# Side-chain replacements in a nanobody directed at a radical SAM protein

The starting design is a 117-residue nanobody modelled against a radical SAM protein from a Gemmatimonadota bacterium. Its CDR3 lies along a target helix, while CDR1 and CDR2 reach the neighbouring strands and loops. All structures and changes in binding described here are predictions, not measurements.

Target sequence: MAPFAGITVESHASTVGIRTVEFAHQIPGRLEVAVGLETVHPVALTQINKRLDLARFDQAAQFLSENDIDLRVFVLLGTPHVPSNESVEWTVRSVEYAVGRGAAMVSIIPVRGGNGELERLQSRGDFTPPTLSELEEVLDRCSRFAGSVVTADLWEVERLPACESCGPARVERLRRLNISGVAAPRIGCAKCGGE

Starting nanobody: QVQLVESGGGLVQPGGSLRLSCAASRSLDEFLIAGWYRQAPGKERESVASHILEGRTRYADSVKGRFTISRDNAKNTVYLQMNSLKPEDTAVYYCTTLDIEDMELSWGQGTQVTVSS

In silico complex, binder last:
């Protein structure tokens, strides 16, 4: 009889301010719970998740650990109410926070439009869709954290702004990172200058 | 806020049994985890048993085989059946819950269990 894969209920962050703690999973004697953090940016967190704050997250993370339940955390990239030029940095800091609280896995969720509210925020300057390059940079910076698995949510990843010349190769690089946990060297591109 | 009210503690001889109850002010389906902690004098609190919403239970090694956690959803009540009690089980037992939607951790006031000859 083959061992079970864990059961992880995915939290979908298509609507700002939604966080769902779903179901525990079992992988030969282990359970996993997925929690939307979403960000540690103090202003943005307050705006997007009125039900969870960092103190509550900290207590829950400790409680899960004390009950031998693994923690998976969702962290946003391109978080509404975070200046776009700070977006990568705050995502990396949010991943570091989750790892520091014992997360066994962190999934980075690039925020995508399509629900009307994000488009309204964008028109006000409160949201800028993240790019494929920004997602790649976050994963490269976070793949160096020992003891934790950091992955990217690649659902509809082709909707992220990207260079048409190197974009497909960068998506494949991220897909391989999700599988192996090891970042391949960053792809250079003469057309967009990306490294 | 959830209110948690424990009952069923008391004085019992070694080898005896007790059943602790924790009545919650809300449906147990609202909690990802409902369980029991204990704290003996001069010791750190420790997890004893937990019931996870999908049905899985977990026990501390020190109580495995002797304690059983269960729940009655119609009564919003979590139980801890404690058998073959030992003096080292003497502690204040606390009901705890972790809310599934906002991760609020709640504690009862505790009920004393004393195992003494």
């Amino acid at each position: 009889m083959a061992p079970f894969a864990g059961i992880t209920v995915e939290s979908h962050a298509s609507t700002v301010g939604i966080r769902t703690v779903e179901f525990a999973h079992q992988i030969p004697g282990r359970l996993e719970v997925a929690v939307g953090l979403e960000t540690v940016h103090p202003v943005a967190l307050t705006q997007i998740n009125k039900r969870l704050d960092l103190a509550r997250f900290d207590q829950a993370a400790q409680f899960l650990s004390e009950n031998d339940i693994d923690l998976r955390v969702f962290v946003l990239l391109g978080t509404p109410h975070v200046p776009s030029n700070e977006s990568v940095e705050w995502t990396v800091r949010s991943v570091e926070y989750a790892v520091g609280r014992g997360a066994a896995m962190v999934s980075i969720i690039p925020v995508r439009g399509g629900n009307g509210e994000l488009e309204r925020l964008q028109s006000r300057g409160d949201f800028t869709p993240p790019t494929l390059s920004e997602l790649e940079e976050v994963l490269d910076r976070c793949s160096r954290f020992a003891g934790s698995v950091v992955t990217a949510d690649l659902w509809e990843v082709e909707r992220l702004p990207a260079c048409e010349s190197c974009g497909p190769a960068r998506v494949e690089r991220l897909r391989r990172l999700n599988i192996s946990g090891v970042a391949a060297p960053r792809i250079g591109c003469a057309k967009c200058g990306g490294e | 806020q959830v209110q948690l009210v424990e009952s069923g503690g008391g004085l019992v001889q070694p080898g005896g049994s007790l059943r602790l109850s924790c009545a919650a002010s809300r449906s147990l389906d609202e909690f990802l985890i409902a369980g029991w902690y204990r704290q003996a004098p001069g010791k750190e609190r420790e997890s004893v048993a937990s019931h996870i919403l999908e049905g899985r239970t977990r026990y501390a090694d020190s109580v495995k085989g002797r304690f059983t956690i269960s729940r009655d959803n119609a009564k919003n009540t979590v139980y801890l059946q404690m058998n073959s009690l030992k003096p080292e089980d003497t502690a204040v037992y606390y009901c705890t819950t972790l809310d599934i939607e906002d991760m609020e951790l709640s504690w009862g006031q505790g009920t004393q269990v004393t195992v003494s000859s």

Numbering is sequential along each chain and follows no antibody scheme. Binder I33, Y37, T96, L98 and L105 gather around target F63 on the helix. Binder Y37, S47 and S50 hydrogen-bond to nearby target N67, and binder E101 and D102 pair with target R51 and R56, respectively. Each design is made from the best so far, called the template, and compared with it.

## R56->Y/L105->S

The R56->Y/L105->S variant is predicted to bind far more weakly than the template. In CDR2, binder R56 hydrogen-bonds to the backbone of target G29 and R30 and packs against L31, while in CDR3, L105 rests on target F63. The variant has no reliable placement. Tyrosine lacks arginine's flexible reach and serine offers little nonpolar surface, so either could be responsible.

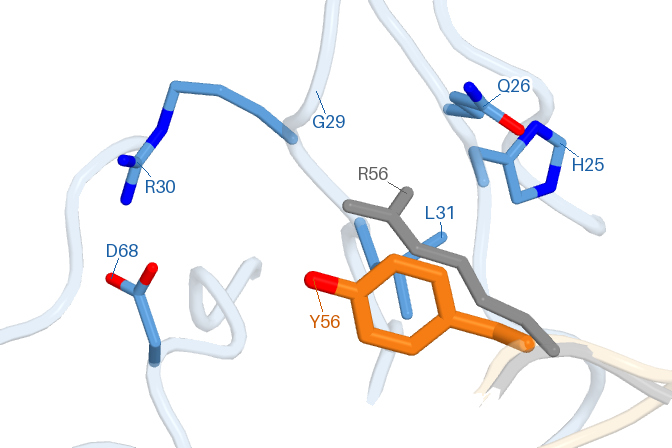
R56->Y overlaid on the template's pose near target G29, R30 and L31, with the old side chain gray, the new one orange and target residues blue. Dashes in these pictures mark polar contacts in a single prediction; the discussion ignores those that don't recur across predictions.

## M103->L

In the M103->L variant, the computed association with the target is stronger than in the template. This CDR3 methionine lies against target L52 and A60, and leucine keeps both while adding V35. Its branched, less flexible side chain plausibly fits this hydrophobic patch better. Although binder R56 loses its bond to target G29 and binder L98 leaves target L64, the design becomes the template.

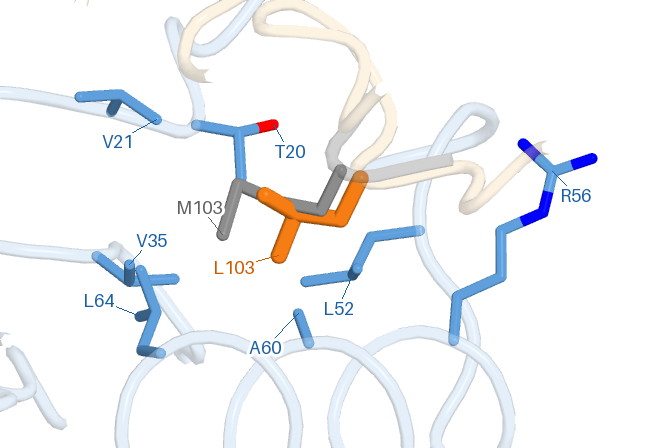
M103->L among target V21, V35, L52 and A60.

## E54->G

E54->G is expected to leave affinity about the same. The CDR2 glutamate only grazes target F4 and L31, and glycine makes no lasting contact, suggesting that this side chain contributes little. Elsewhere, gains and losses appear to balance: binder L103, for example, trades target L52 for V21. The template is kept.

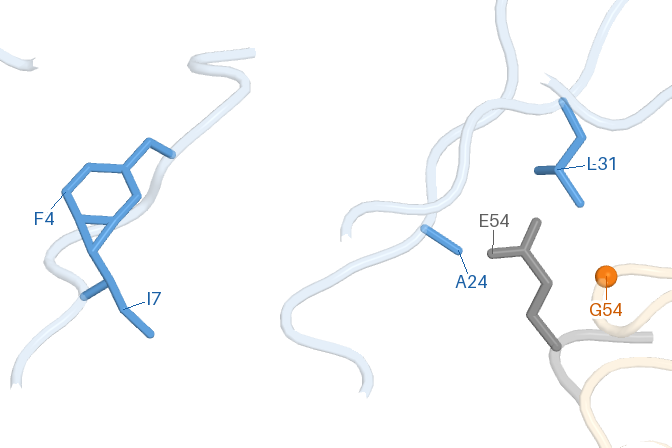
E54->G near target F4 and L31.

## I33->Y

I33->Y likely disfavors complex formation strongly. In CDR1, I33 fits against target F63 and I69, whereas the tyrosine variant cannot be positioned with confidence. A long ring ending in a hydroxyl may be too large and polar for this space.

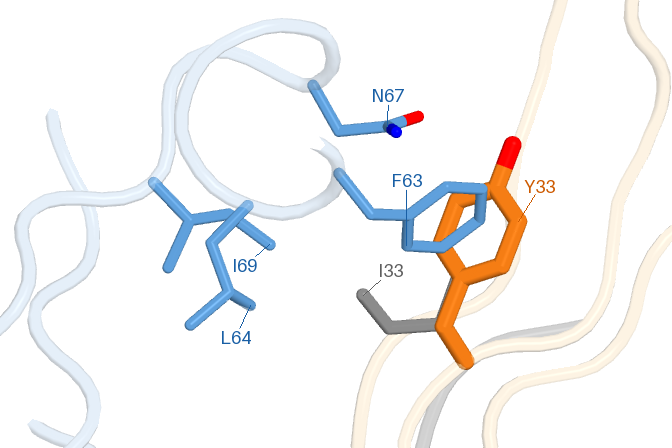
I33->Y overlaid on the template's pose beside target F63, N67 and I69.

## T96->D/I100->P

Predicted binding of the T96->D/I100->P variant is much weaker than the template's. These CDR3 residues contact target F63 and V21, respectively, and with both replaced no dependable arrangement emerges. Aspartate would put a charge against an aromatic ring, and proline could distort the loop; their effects cannot be separated.

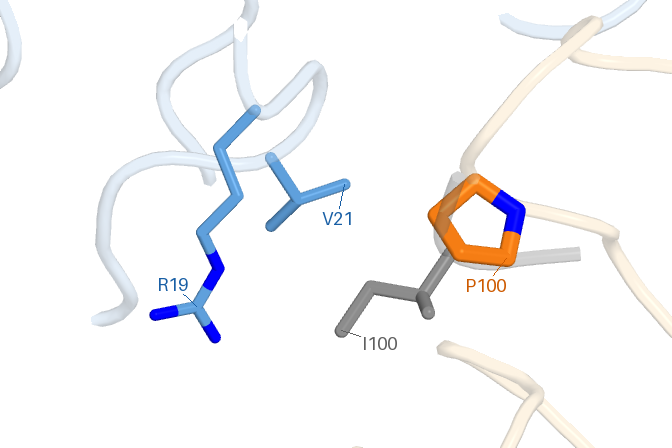
I100->P overlaid on the template's pose near target R19 and V21.

## S50->W/D102->G

With S50->W/D102->G, the modelled association is far weaker. In CDR2, S50 hydrogen-bonds to target N67, while binder D102 packs against target R51 and forms a salt bridge with target R56. The variant's position is uncertain. Tryptophan may crowd a small polar site, and glycine removes a charge suited to the arginines.

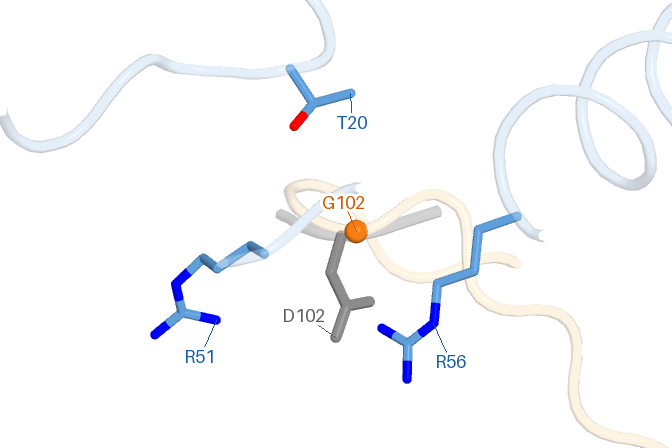
D102->G overlaid on the template's pose near target R51 and R56.

## R56->P/T96->S

R56->P/T96->S is expected to lower affinity sharply. Binder R56 lies against target L31 and T96 against target F63, but the variant yields no trustworthy complex. Proline shortens the side chain and constrains CDR2, while serine lacks threonine's methyl group. Either could undermine the packing.

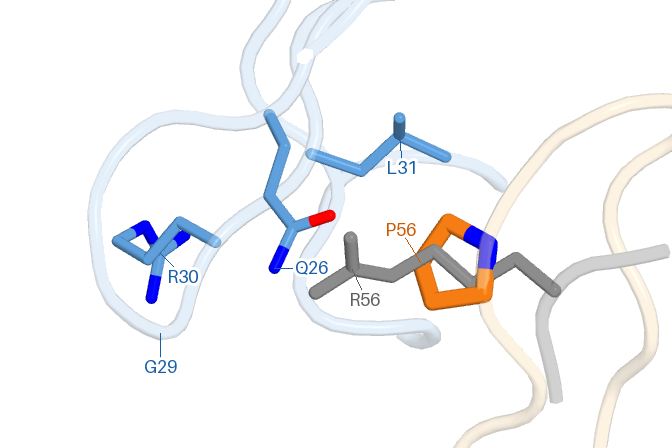
R56->P overlaid on the template's pose near target G29, R30 and L31.

## R58->D/D102->H

R58->D/D102->H likely makes complex formation much less favorable. In this template, R58 of CDR2 only brushes target N67 and D68, while binder D102 pairs with target R56. No convincing pose remains. Aspartate at 58 could be repelled by target D68, and histidine at 102 gives up the negative charge, but neither is tested alone here.

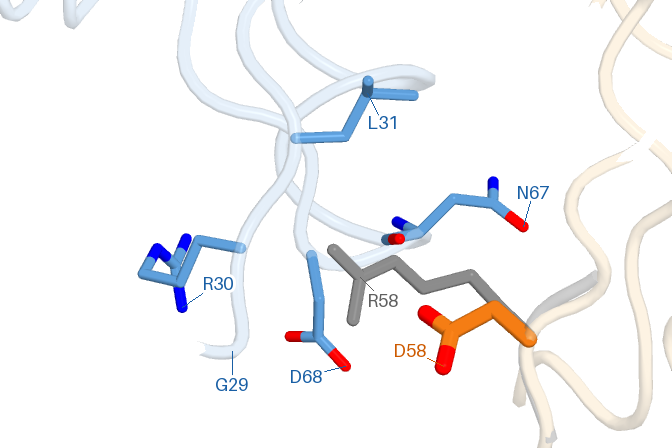
R58->D overlaid on the template's pose near target N67 and D68.

## S50->K

The S50->K variant is predicted to bind far less well than the template. Serine hydrogen-bonds to target N67, whereas the lysine variant has no well-defined placement. Lysine can also donate hydrogen bonds, so its length or charge is the more probable obstacle.

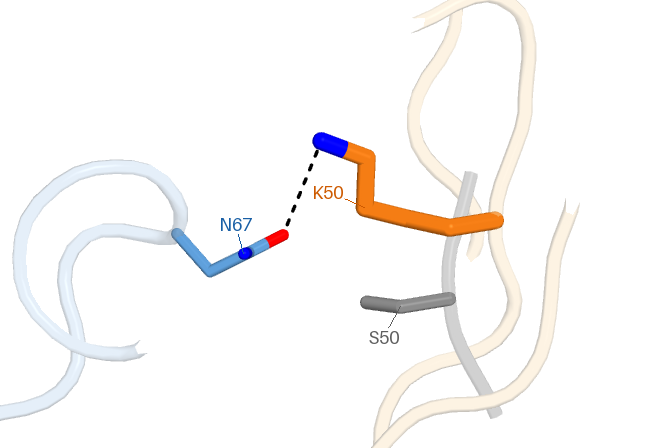
S50->K beside target N67.

## L32->W

In the L32->W variant, the computed association is greatly weakened. This CDR1 leucine packs against target V21 and V33, and with tryptophan the nanobody finds no reliable seat. Both side chains are hydrophobic, which suggests that the indole is too large or wrongly shaped.

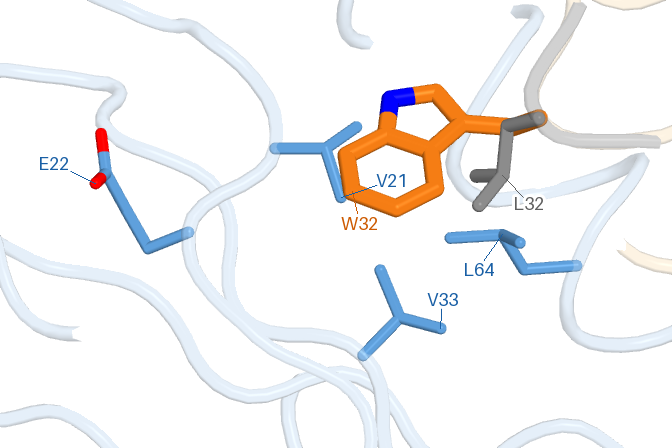
L32->W overlaid on the template's pose near target V21 and V33.

## I33->T/T96->Q

I33->T/T96->Q is expected to cause a large drop in affinity. Both original residues touch target F63, and I33 also reaches target I69. The variant's pose is unresolved. Added polarity around the phenylalanine is a plausible cause, though it cannot be assigned to one replacement.

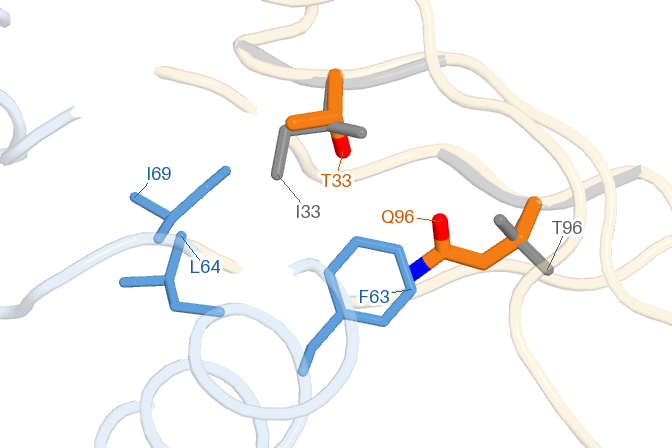
I33->T/T96->Q overlaid on the template's pose beside target F63, L64 and I69.

## R58->I

R58->I likely works strongly against complex formation. The arginine has only marginal contact with target N67 and D68, yet the isoleucine variant cannot be placed reliably. Those contacts do not explain so large an effect, although attraction to target D68, a salt-bridge partner in the starting design, may matter.

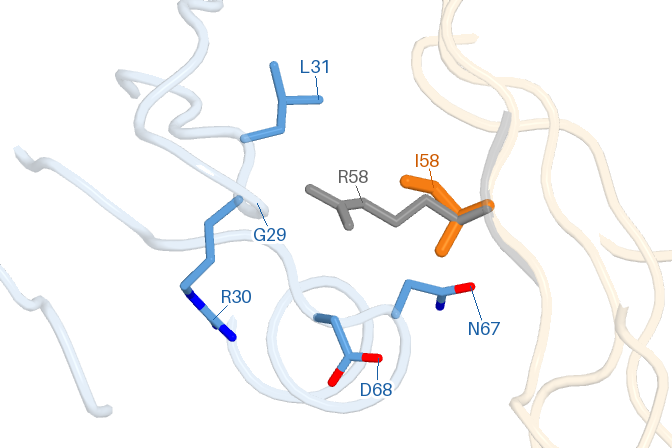
R58->I overlaid on the template's pose near target N67 and D68.

## S50->R

For the S50->R variant, predicted binding falls far below the template's. Serine's hydrogen bond to target N67 gives way to an uncertain interface, despite the nearby acidic target residues E66 and D68. Together with the lysine and tryptophan designs, this suggests that position 50 has little room.

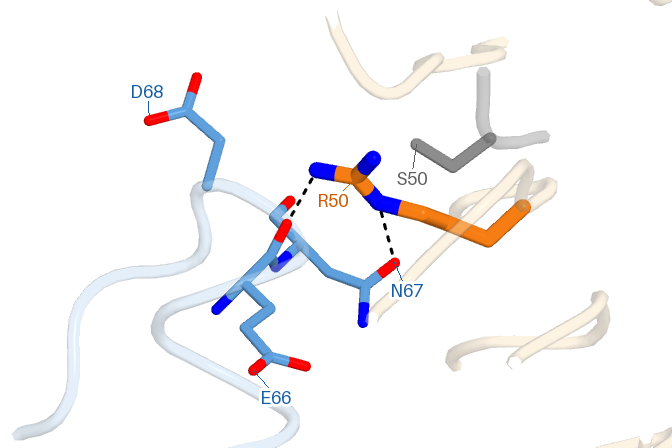
S50->R near target E66, N67 and D68.

## L32->I/E54->G

In the L32->I/E54->G variant, the modelled association is stronger than in the template. Isoleucine keeps target V33 but releases V21, and glycine lies loosely near target M1 and Q26. The nanobody shifts, so that binder I33 meets target N67 and binder R56 hydrogen-bonds to the backbone of target N67 and D68. Binder Y37 and S47 lose their bonds to target N67, and D102 stops packing against target R51.

Because E54->G alone makes little difference, isoleucine's branching close to the backbone may encourage the new fit, either by itself or helped by glycine's flexibility. Both replacements enter the template.

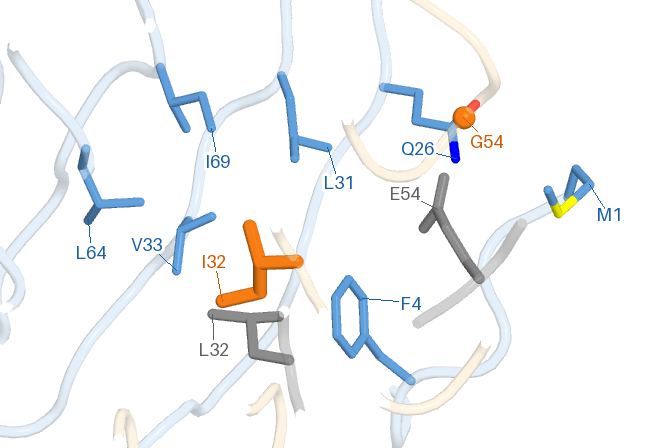
L32->I/E54->G near target M1, Q26, L31 and V33.

## I100->V/D102->Y

I100->V/D102->Y is expected to lower affinity. Position 100 skims target V21 with either side chain. Binder D102 forms salt bridges with target R51 and R56; tyrosine loses these, packing against R51 and retaining the backbone hydrogen bond to target R56. Binder W107 also replaces L98 against target F63. The lost charge pairing is the likeliest explanation, though valine's part is not isolated. The template is kept.

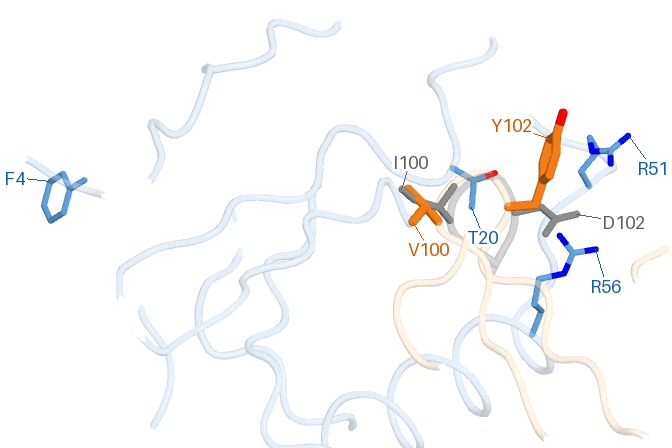
I100->V/D102->Y near target T20, R51 and R56.

## The final design and what the target favors

The best design carries L32->I/E54->G/M103->L. It has a confidently modelled interface and is predicted to bind far better than the starting nanobody.

Final nanobody: QVQLVESGGGLVQPGGSLRLSCAASRSLDEFIIAGWYRQAPGKERESVASHILGGRTRYADSVKGRFTISRDNAKNTVYLQMNSLKPEDTAVYYCTTLDIEDLELSWGQGTQVTVSS

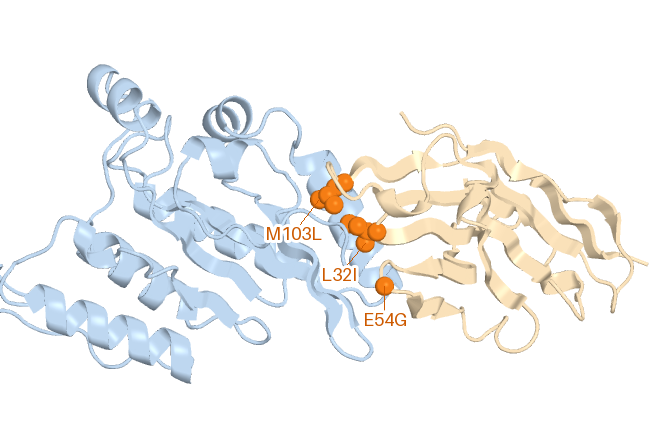
The final complex, with the target pale blue, the binder pale orange and side chains that differ from the start shown as orange spheres.

The predictions favor compact, largely nonpolar side chains against the target's hydrophobic surface. Binder I33, T96, L98 and L105 join Y37 around target F63, with I33 and I52 also covering target I69. Leucine is preferred to methionine at 103, beside target V21, V35 and A60. Isoleucine suits position 32 against target V33, at least alongside glycine at 54, where a side chain appears dispensable.

Around this core, the models favor a small hydrogen-bonding serine at 50 for target N67, and arginine at 58 near target D68. They also support keeping binder R56 for backbone hydrogen bonds and D102 for target R51 and R56, although these two are only ever replaced in combination with other residues.

The clearest changes to avoid, on these predictions, are large aromatics at 32 or 33, long basic side chains at 50, and loss of the arginine at 58. The paired replacements argue more tentatively against added polarity around target F63, proline at 56 or 100, and removal of the negative charge at 102.